The starting design is an antibody Fv directed at a toxin from Pseudomonadota, or possibly one domain of it. The structures here are models, and every outcome reflects a predicted interface rather than a measured affinity.

Target: MGIGLAECAEAIREGRLLDQLESTNYPGQKIAVVEHNGYAFAVPYVENDEEIFLKTAFPSRKLTRKYLRN

Starting Fv: VH: QVQLVQSGAEVKKPGASVKVSCKASGYTFTSYNMHWVRQAPGQRLEWMGDIYSSSGNTGYNQKFKGRVTITRDTSASTAYMELSSLRSEDTAVYYCAREDGGALDSWGQGTLVTVSS VL: DIVMTQSPLSLPVTPGEPASISCRSRQSLRINGEPAYVAWYLQKPGQSPQLLIYKNSNRASGVPDRFSGSGSGTDFTLKISRVEAEDVGVYYCFQLLKRPPTFGGGTKLEIK

Folding the sequences together gives this model.
Amino acid sequence: MGIGLAECAEAIREGRLLDQLESTNYPGQKIAVVEHNGYAFAVPYVENDEEIFLKTAFPSRKLTRKYLRN
Amino acid sequence: QVQLVQSGAEVKKPGASVKVSCKASGYTFTSYNMHWVRQAPGQRLEWMGDIYSSSGNTGYNQKFKGRVTITRDTSASTAYMELSSLRSEDTAVYYCAREDGGALDSWGQGTLVTVSS
Amino acid sequence: DIVMTQSPLSLPVTPGEPASISCRSRQSLRINGEPAYVAWYLQKPGQSPQLLIYKNSNRASGVPDRFSGSGSGTDFTLKISRVEAEDVGVYYCFQLLKRPPTFGGGTKLEIK
């Protein structure tokens, strides 16, 4: 069920981004919802005018149910 | 040999709904996402939403605020886009397009929807 | 929303001469140091858009090698080494990196 950040970046570049969410806990941070092998991952990220920086990726049963199984 | 064939042109009155179909052939329908894109006369292309053909999961452009519903019938290899509460500014050609590799690599022929009193 | 700004808006070209179309974003289209993927489409008069370039620089099947693409974060370029009459139409760039996916405003290529 794991995914590396390089794989997350490629999934996003290939259009497997299911949504972009605001983080309530970290101002300026957003969360990409990324599909990988039938499972949804939450990928916190920040950005400036030039770049998107992915912080980490973790699987989410809730997001999988919401975006991929429902 | 990928082919996307859309339903025919429609004329609608404001406030009505329209449902455009897109029948796919030449590939495994459930293996690729389908997108809907429209183009008003003289305007740029505008993304409306997408659907994972296997799961039915959808994403929408918030500009349409819940007026768009995208569905599919896997047994018919067909995607559908329904736009409700039509306005005159919804007059456009509506396209379905298959996603592969971060691009829309195959497009339907387009469906003209005209909204007029 | 990511605004993709194309330049020029109108591009009259003498047949046989090169053409270059720019697509720029105001916000980053780079991810972890790598350029975002941009696609390029040609919409010939009266036709559906057709894919020319995907993943920044890959030609779609059947696209002549006179078409090439490149990208560098906020700047993406489509080049035609020698314009032919059949290249007439409107060119659009397209990004999927940030939702909603967005197209550029178009560049109308025409023969002068």

Numbering is sequential along each chain, and binder residues are marked VH or VL. CDR-L1 makes backbone hydrogen bonds to the target strand at I52 and lies against the helix bearing target R13 and E14. CDR-L3 reaches target L17 and E47, CDR-H3 meets target E14, and CDR-H2 rests on target L18 and Y67. Each variant is built on and compared with the incumbent, the best design so far.

## Variant 1

VL R30G removes a CDR-L1 arginine that lies against target E51 and pairs its backbone with target I52. This is predicted to impair binding greatly, and no reliable pose emerges. Glycine may leave the loop too flexible to hold the pairing.

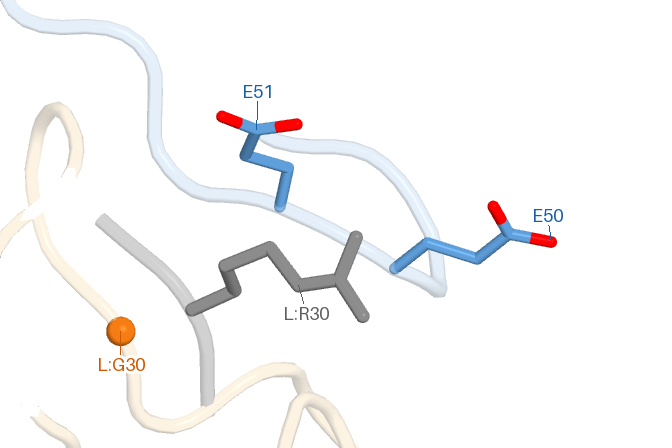
VL R30G overlaid on the earlier pose near target E50 and E51, with the old side chain gray, the new one orange and target residues blue. In every panel, a dashed line is a polar contact in that particular model; some don't hold up in repeat predictions, and the text doesn't count them.

## Variant 2

VH N57Y + VL R30V replaces that arginine and a CDR-H2 asparagine bonded to the backbone of target Y67. The pair is predicted to impair binding severely. The placement is too uncertain to reveal a cause or separate the mutations.

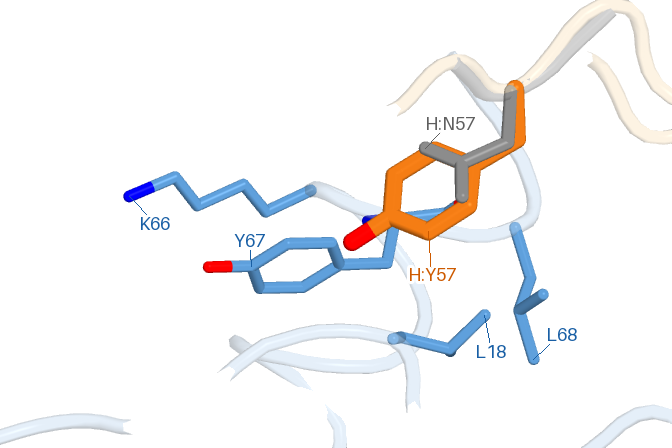
VH N57Y overlaid on the earlier pose near target L18, Y67 and L68.

## Variant 3

VH N57W + VL I31V + VL L96I + VL R99E alters residues touching, respectively, target Y67, the patch around I12 and L54, G15, and the L17 backbone. A large impairment is predicted, with no dependable pose. Shortening VL I31 could loosen hydrophobic packing, but any of the four may contribute.

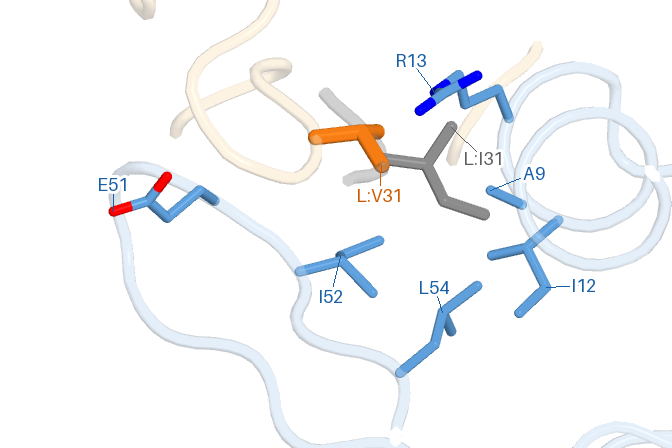
VL I31V with target A9, I12, R13, I52 and L54.

## Variant 4

VH D100E + VL Y37F changes a CDR-H3 aspartate without steady contacts and a CDR-L1 tyrosine that hydrogen-bonds to target E10 and leans on R13 and E14. Together they are predicted to impair binding sharply. VL F37 keeps only the latter two contacts, and VH E100 gains none. The hydroxyl may matter in this pose, though its loss is not isolated.

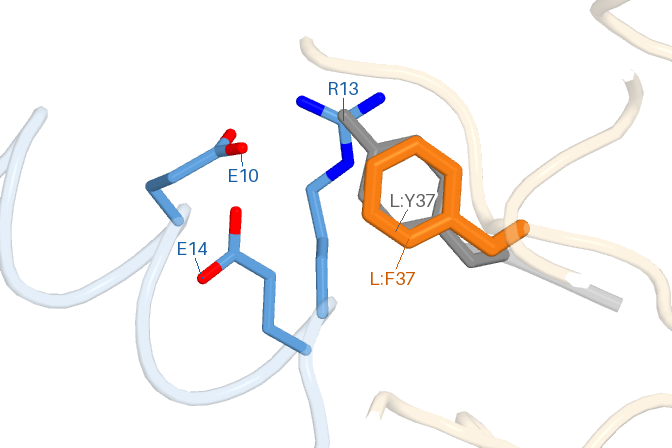
VL Y37F with target E10, R13 and E14.

## Variant 5

VH E99V replaces a CDR-H3 glutamate that grazes target E14 and G15. It is predicted to improve binding and becomes the incumbent. Valine touches just as lightly, but VH N33 and S54 gain hydrogen bonds to the backbone of target L17 and L18, respectively. Removing an acid near target E14 plausibly lets VH settle better.

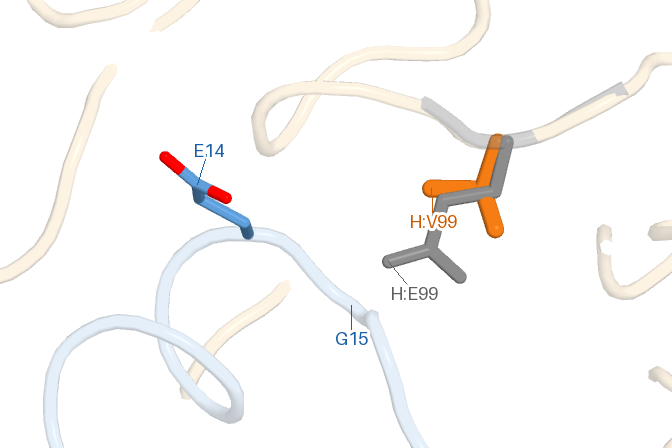
VH E99V near target E14 and G15, with the old binder overlaid on the new pose.

## Variant 6

VH N33D + VL Y37F alters the CDR-H1 asparagine bonded to target L17 and the tyrosine bonded to target E10. The combination is predicted to impair binding. VL F37 still lies along the helix, but both bonds vanish, as does that of VH S54. Neither new side chain can donate a hydrogen bond, a likely cost here.

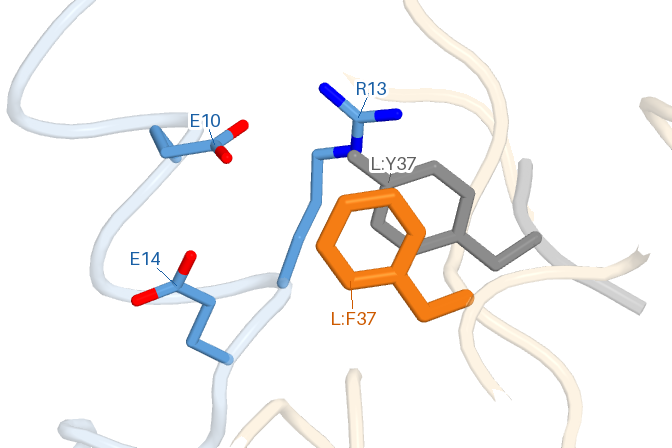
VL Y37F beside target E10, R13 and E14.

## Variant 7

VH N33D + VH N57Y + VL N32V + VL Y37F repeats that pair and replaces two more asparagines. VH N57 now bonds to target D19, and VL N32 to target E51, I52 and L54. The set is predicted to improve binding, and all four are kept.

The pose shifts. VH D33 forms a salt bridge with target R16, and VH Y57 meets target Y67 and L68. VL V32 lies against target E51 and F53, retaining the I52 backbone pairing, while VL F37 covers target A9, I12 and R13. The two added mutations may favor a more hydrophobic fit that suits the other two.

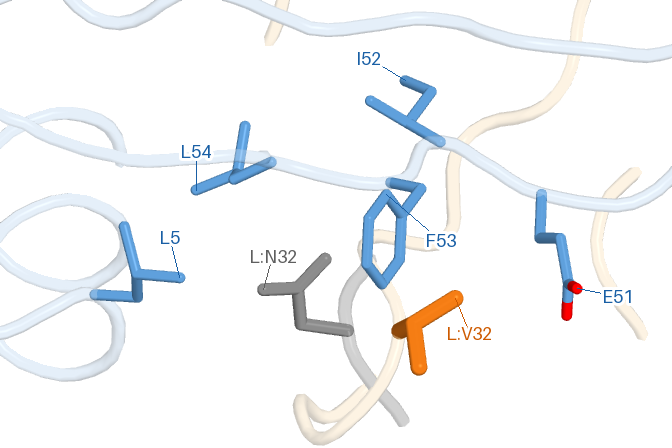
VL N32V with target E51, I52, F53 and L54.

## Variant 8

VH Y57I replaces the ring resting on target Y67 and L68. Predicted binding is about unchanged, so tyrosine stays. Isoleucine touches only target L68, suggesting that the Y67 contact is dispensable.

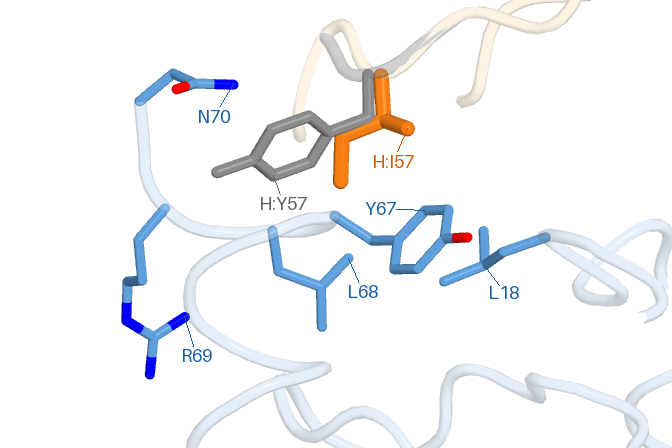
VH Y57I with target L18, Y67 and L68.

## Variant 9

VL E34F replaces a CDR-L1 glutamate touching target A9. It is predicted to impair binding heavily. The ring adds contacts with target A6 and R13, but VH D33 and Y52 lose target R16. Accommodating it may pull VH away from that arginine.

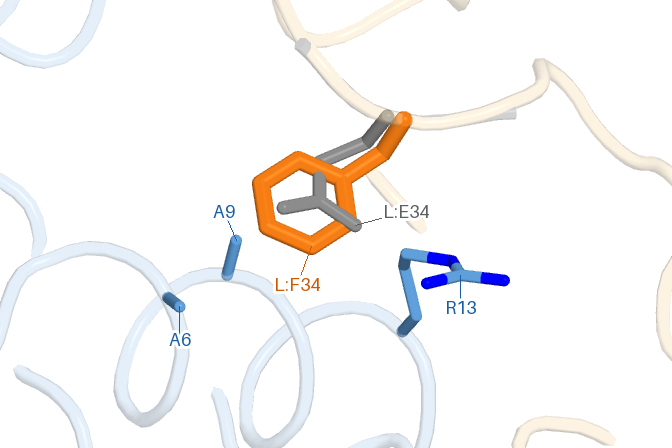
VL E34F with target A6, A9 and R13.

## Variant 10

VH Y52E replaces the CDR-H2 ring lying across target R16, L18 and E35. The model predicts a major impairment and finds no convincing pose. Glutamate probably covers the leucine poorly and repels target E35.

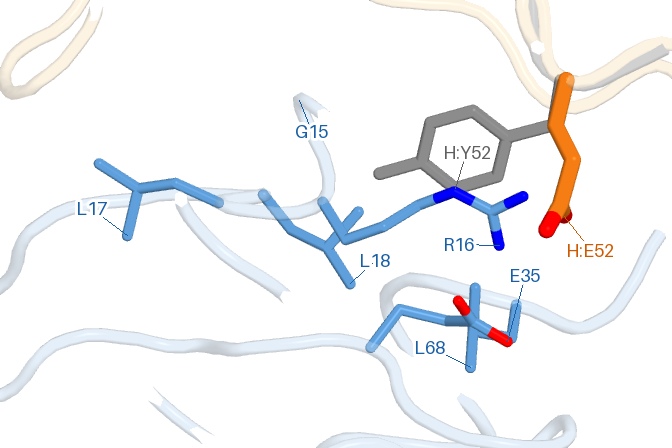
VH Y52E overlaid on the earlier pose near target R16, L18 and E35.

## Variant 11

VL R30V removes what is now a salt bridge to target E51, at a position whose backbone pairs with target I52. Alone, it is predicted to improve binding and is carried forward. The pairing survives, and valine's preference for extended backbones may steady it where glycine could not. Both mutations of variant 2 now sit in the incumbent, so their effect appears to depend on context.

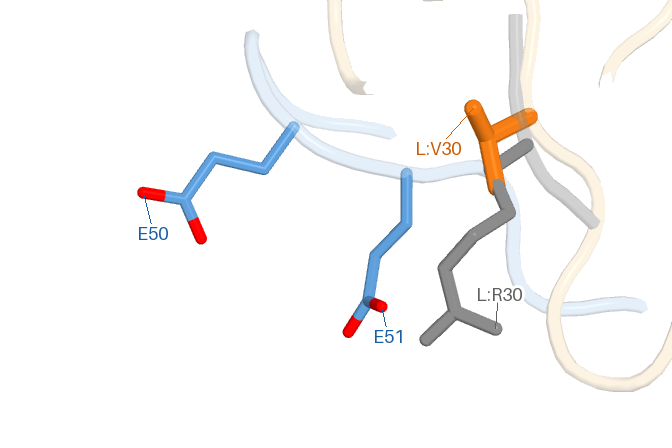
VL R30V with target E50 and E51.

## Variant 12

VL S28W + VL L96F enlarges a CDR-L1 serine bonded to the backbone of target E50 and E51, and a CDR-L3 leucine touching target G15. This is predicted to impair binding greatly. Both rings find contacts, but the serine's bonds disappear, along with the one from VL R99 to target L17. Bulk seems a poor substitute for them.

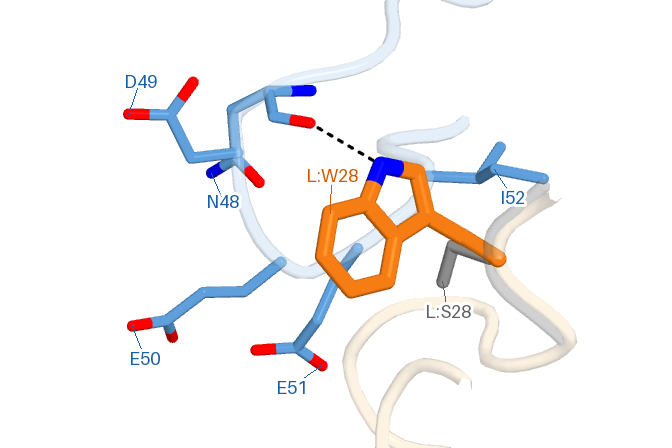
VL S28W with target D49, E50 and E51.

## Variant 13

VH Y57F + VL A36V changes a tyrosine now bonded to the target Y67 backbone and a CDR-L1 alanine whose backbone bonds to target R13. Severe impairment is predicted, and the pose is unresolved. Isoleucine's earlier tolerance at VH 57 hints that crowding at VL 36 matters more than the hydroxyl, though neither is isolated.

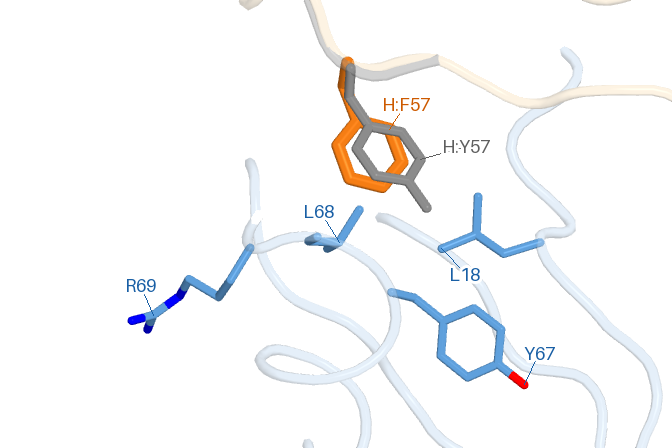
VH Y57F overlaid on the earlier pose near target L18, Y67 and L68.

## Variant 14

VH G102S + VL K55F alters two neighbors of target R13: a CDR-H3 glycine paired with its backbone and a CDR-L2 lysine lying against it despite their like charges. The pair is predicted to impair binding drastically, leaving no trustworthy pose. Either could crowd the helix.

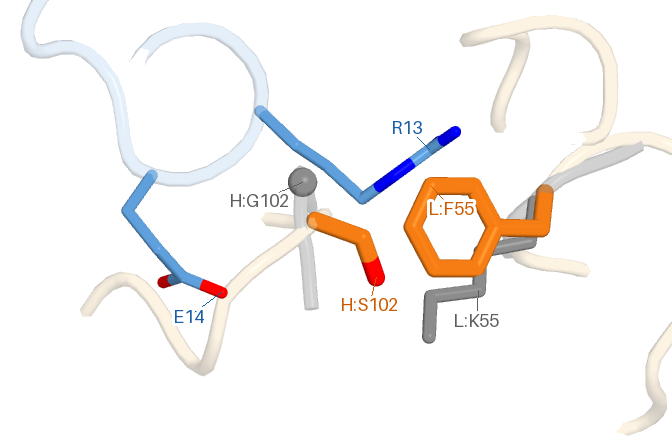
VL K55F and VH G102S overlaid on the earlier pose near target R13 and E14.

## Variant 15

VH Y57H replaces the tyrosine touching target L18, Y67 and L68. Predicted binding holds roughly level, and the incumbent stands. Histidine keeps the Y67 backbone bond and L68 contact, which apparently suffice.

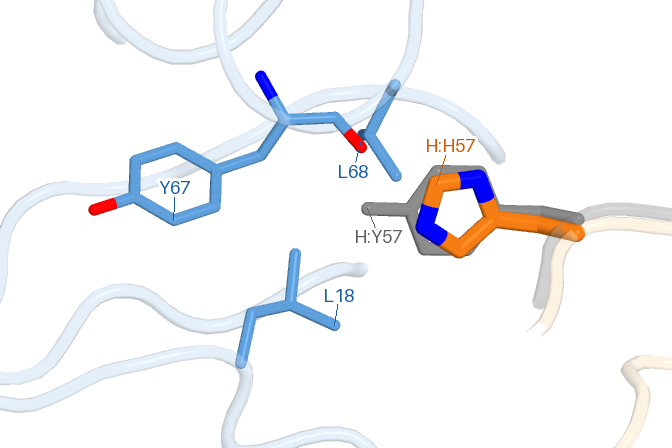
VH Y57H with target L18, Y67 and L68.

## Variant 16

VH Y52F + VL P101V changes the ring against target R16 and E35 and a CDR-L3 proline with no lasting contact. The pair is predicted to improve binding and becomes the incumbent. VH F52 adds target L18 and VL I31 gains target I12, while VL L96 leaves target G15. A less polar ring may suit the leucine, but VL V101, still without steady contact, could act through loop shape.

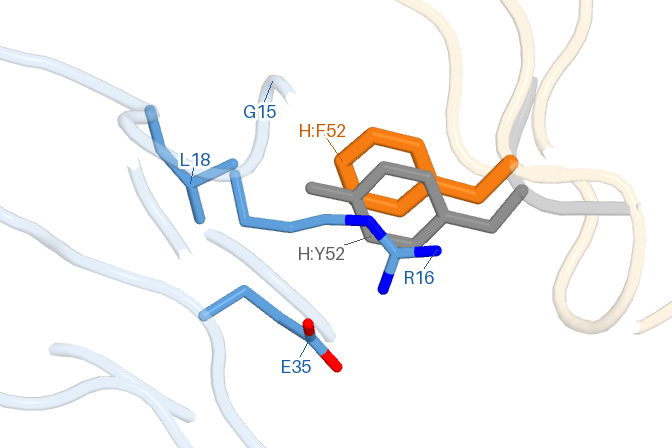
VH Y52F with target R16, L18 and E35.

## Variant 17

VH G101N adds a side chain to a CDR-H3 residue whose backbone bonds to target E14. Little change in binding is predicted, so glycine remains. The bond persists, and asparagine appears to add nothing.

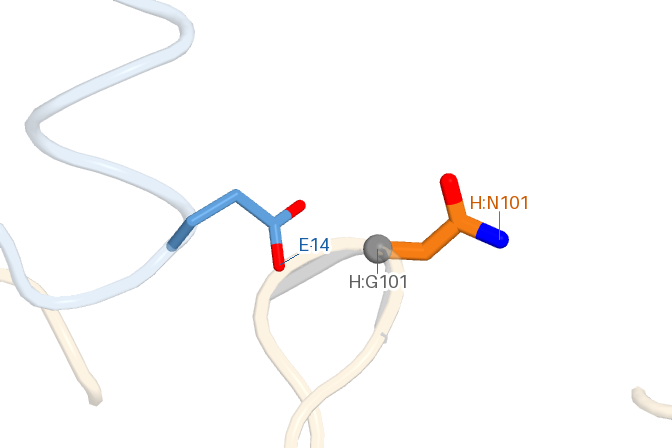
VH G101N with target E14.

## What the target favors

The best design is variant 16, carrying VH N33D + Y52F + N57Y + E99V and VL R30V + N32V + Y37F + P101V. It is predicted to improve binding greatly over the start, with a confidently modelled interface.

Final Fv: VH: QVQLVQSGAEVKKPGASVKVSCKASGYTFTSYDMHWVRQAPGQRLEWMGDIFSSSGYTGYNQKFKGRVTITRDTSASTAYMELSSLRSEDTAVYYCARVDGGALDSWGQGTLVTVSS VL: DIVMTQSPLSLPVTPGEPASISCRSRQSLVIVGEPAFVAWYLQKPGQSPQLLIYKNSNRASGVPDRFSGSGSGTDFTLKISRVEAEDVGVYYCFQLLKRPVTFGGGTKLEIK

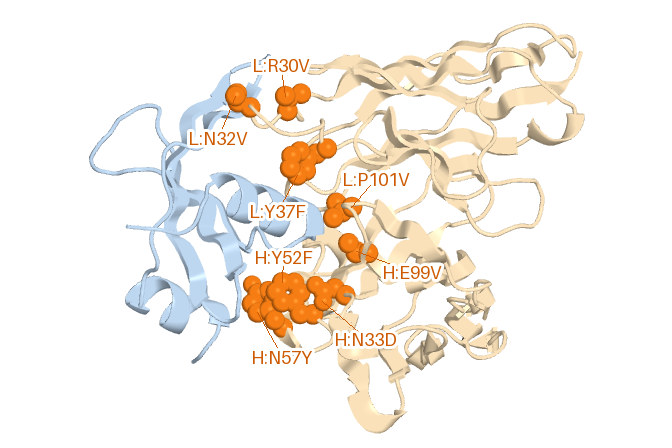
The final complex, with the target pale blue, the binder pale orange and side chains that differ from the start as orange spheres.

The predictions favor a CDR-L1 that pairs its backbone with target I52, using valines at VL 30 and 32. Between them, VL I31 covers target I12, I52 and L54, while VL F37 rests on the helix. Small residues at VL 28 and 36 keep hydrogen bonds to the target, and basic VL K98 and R99 hold target E47 and the L17 backbone.

On VH, they favor an acid at 33 facing target R16, a ring at 52 over target L18, and valine rather than glutamate at 99 near target E14. VH 57 accepts tyrosine, isoleucine or histidine against target L68.

They disfavor glycine at VL 30, phenylalanine at VL 34 and glutamate at VH 52. Added bulk at VL 28, 36, 55 and 96 or VH 102 is also suspect, though tested only in combinations. VH N33D and VL Y37F appear in a predicted improvement only with the shifted pose, so their value likely depends on the accompanying mutations.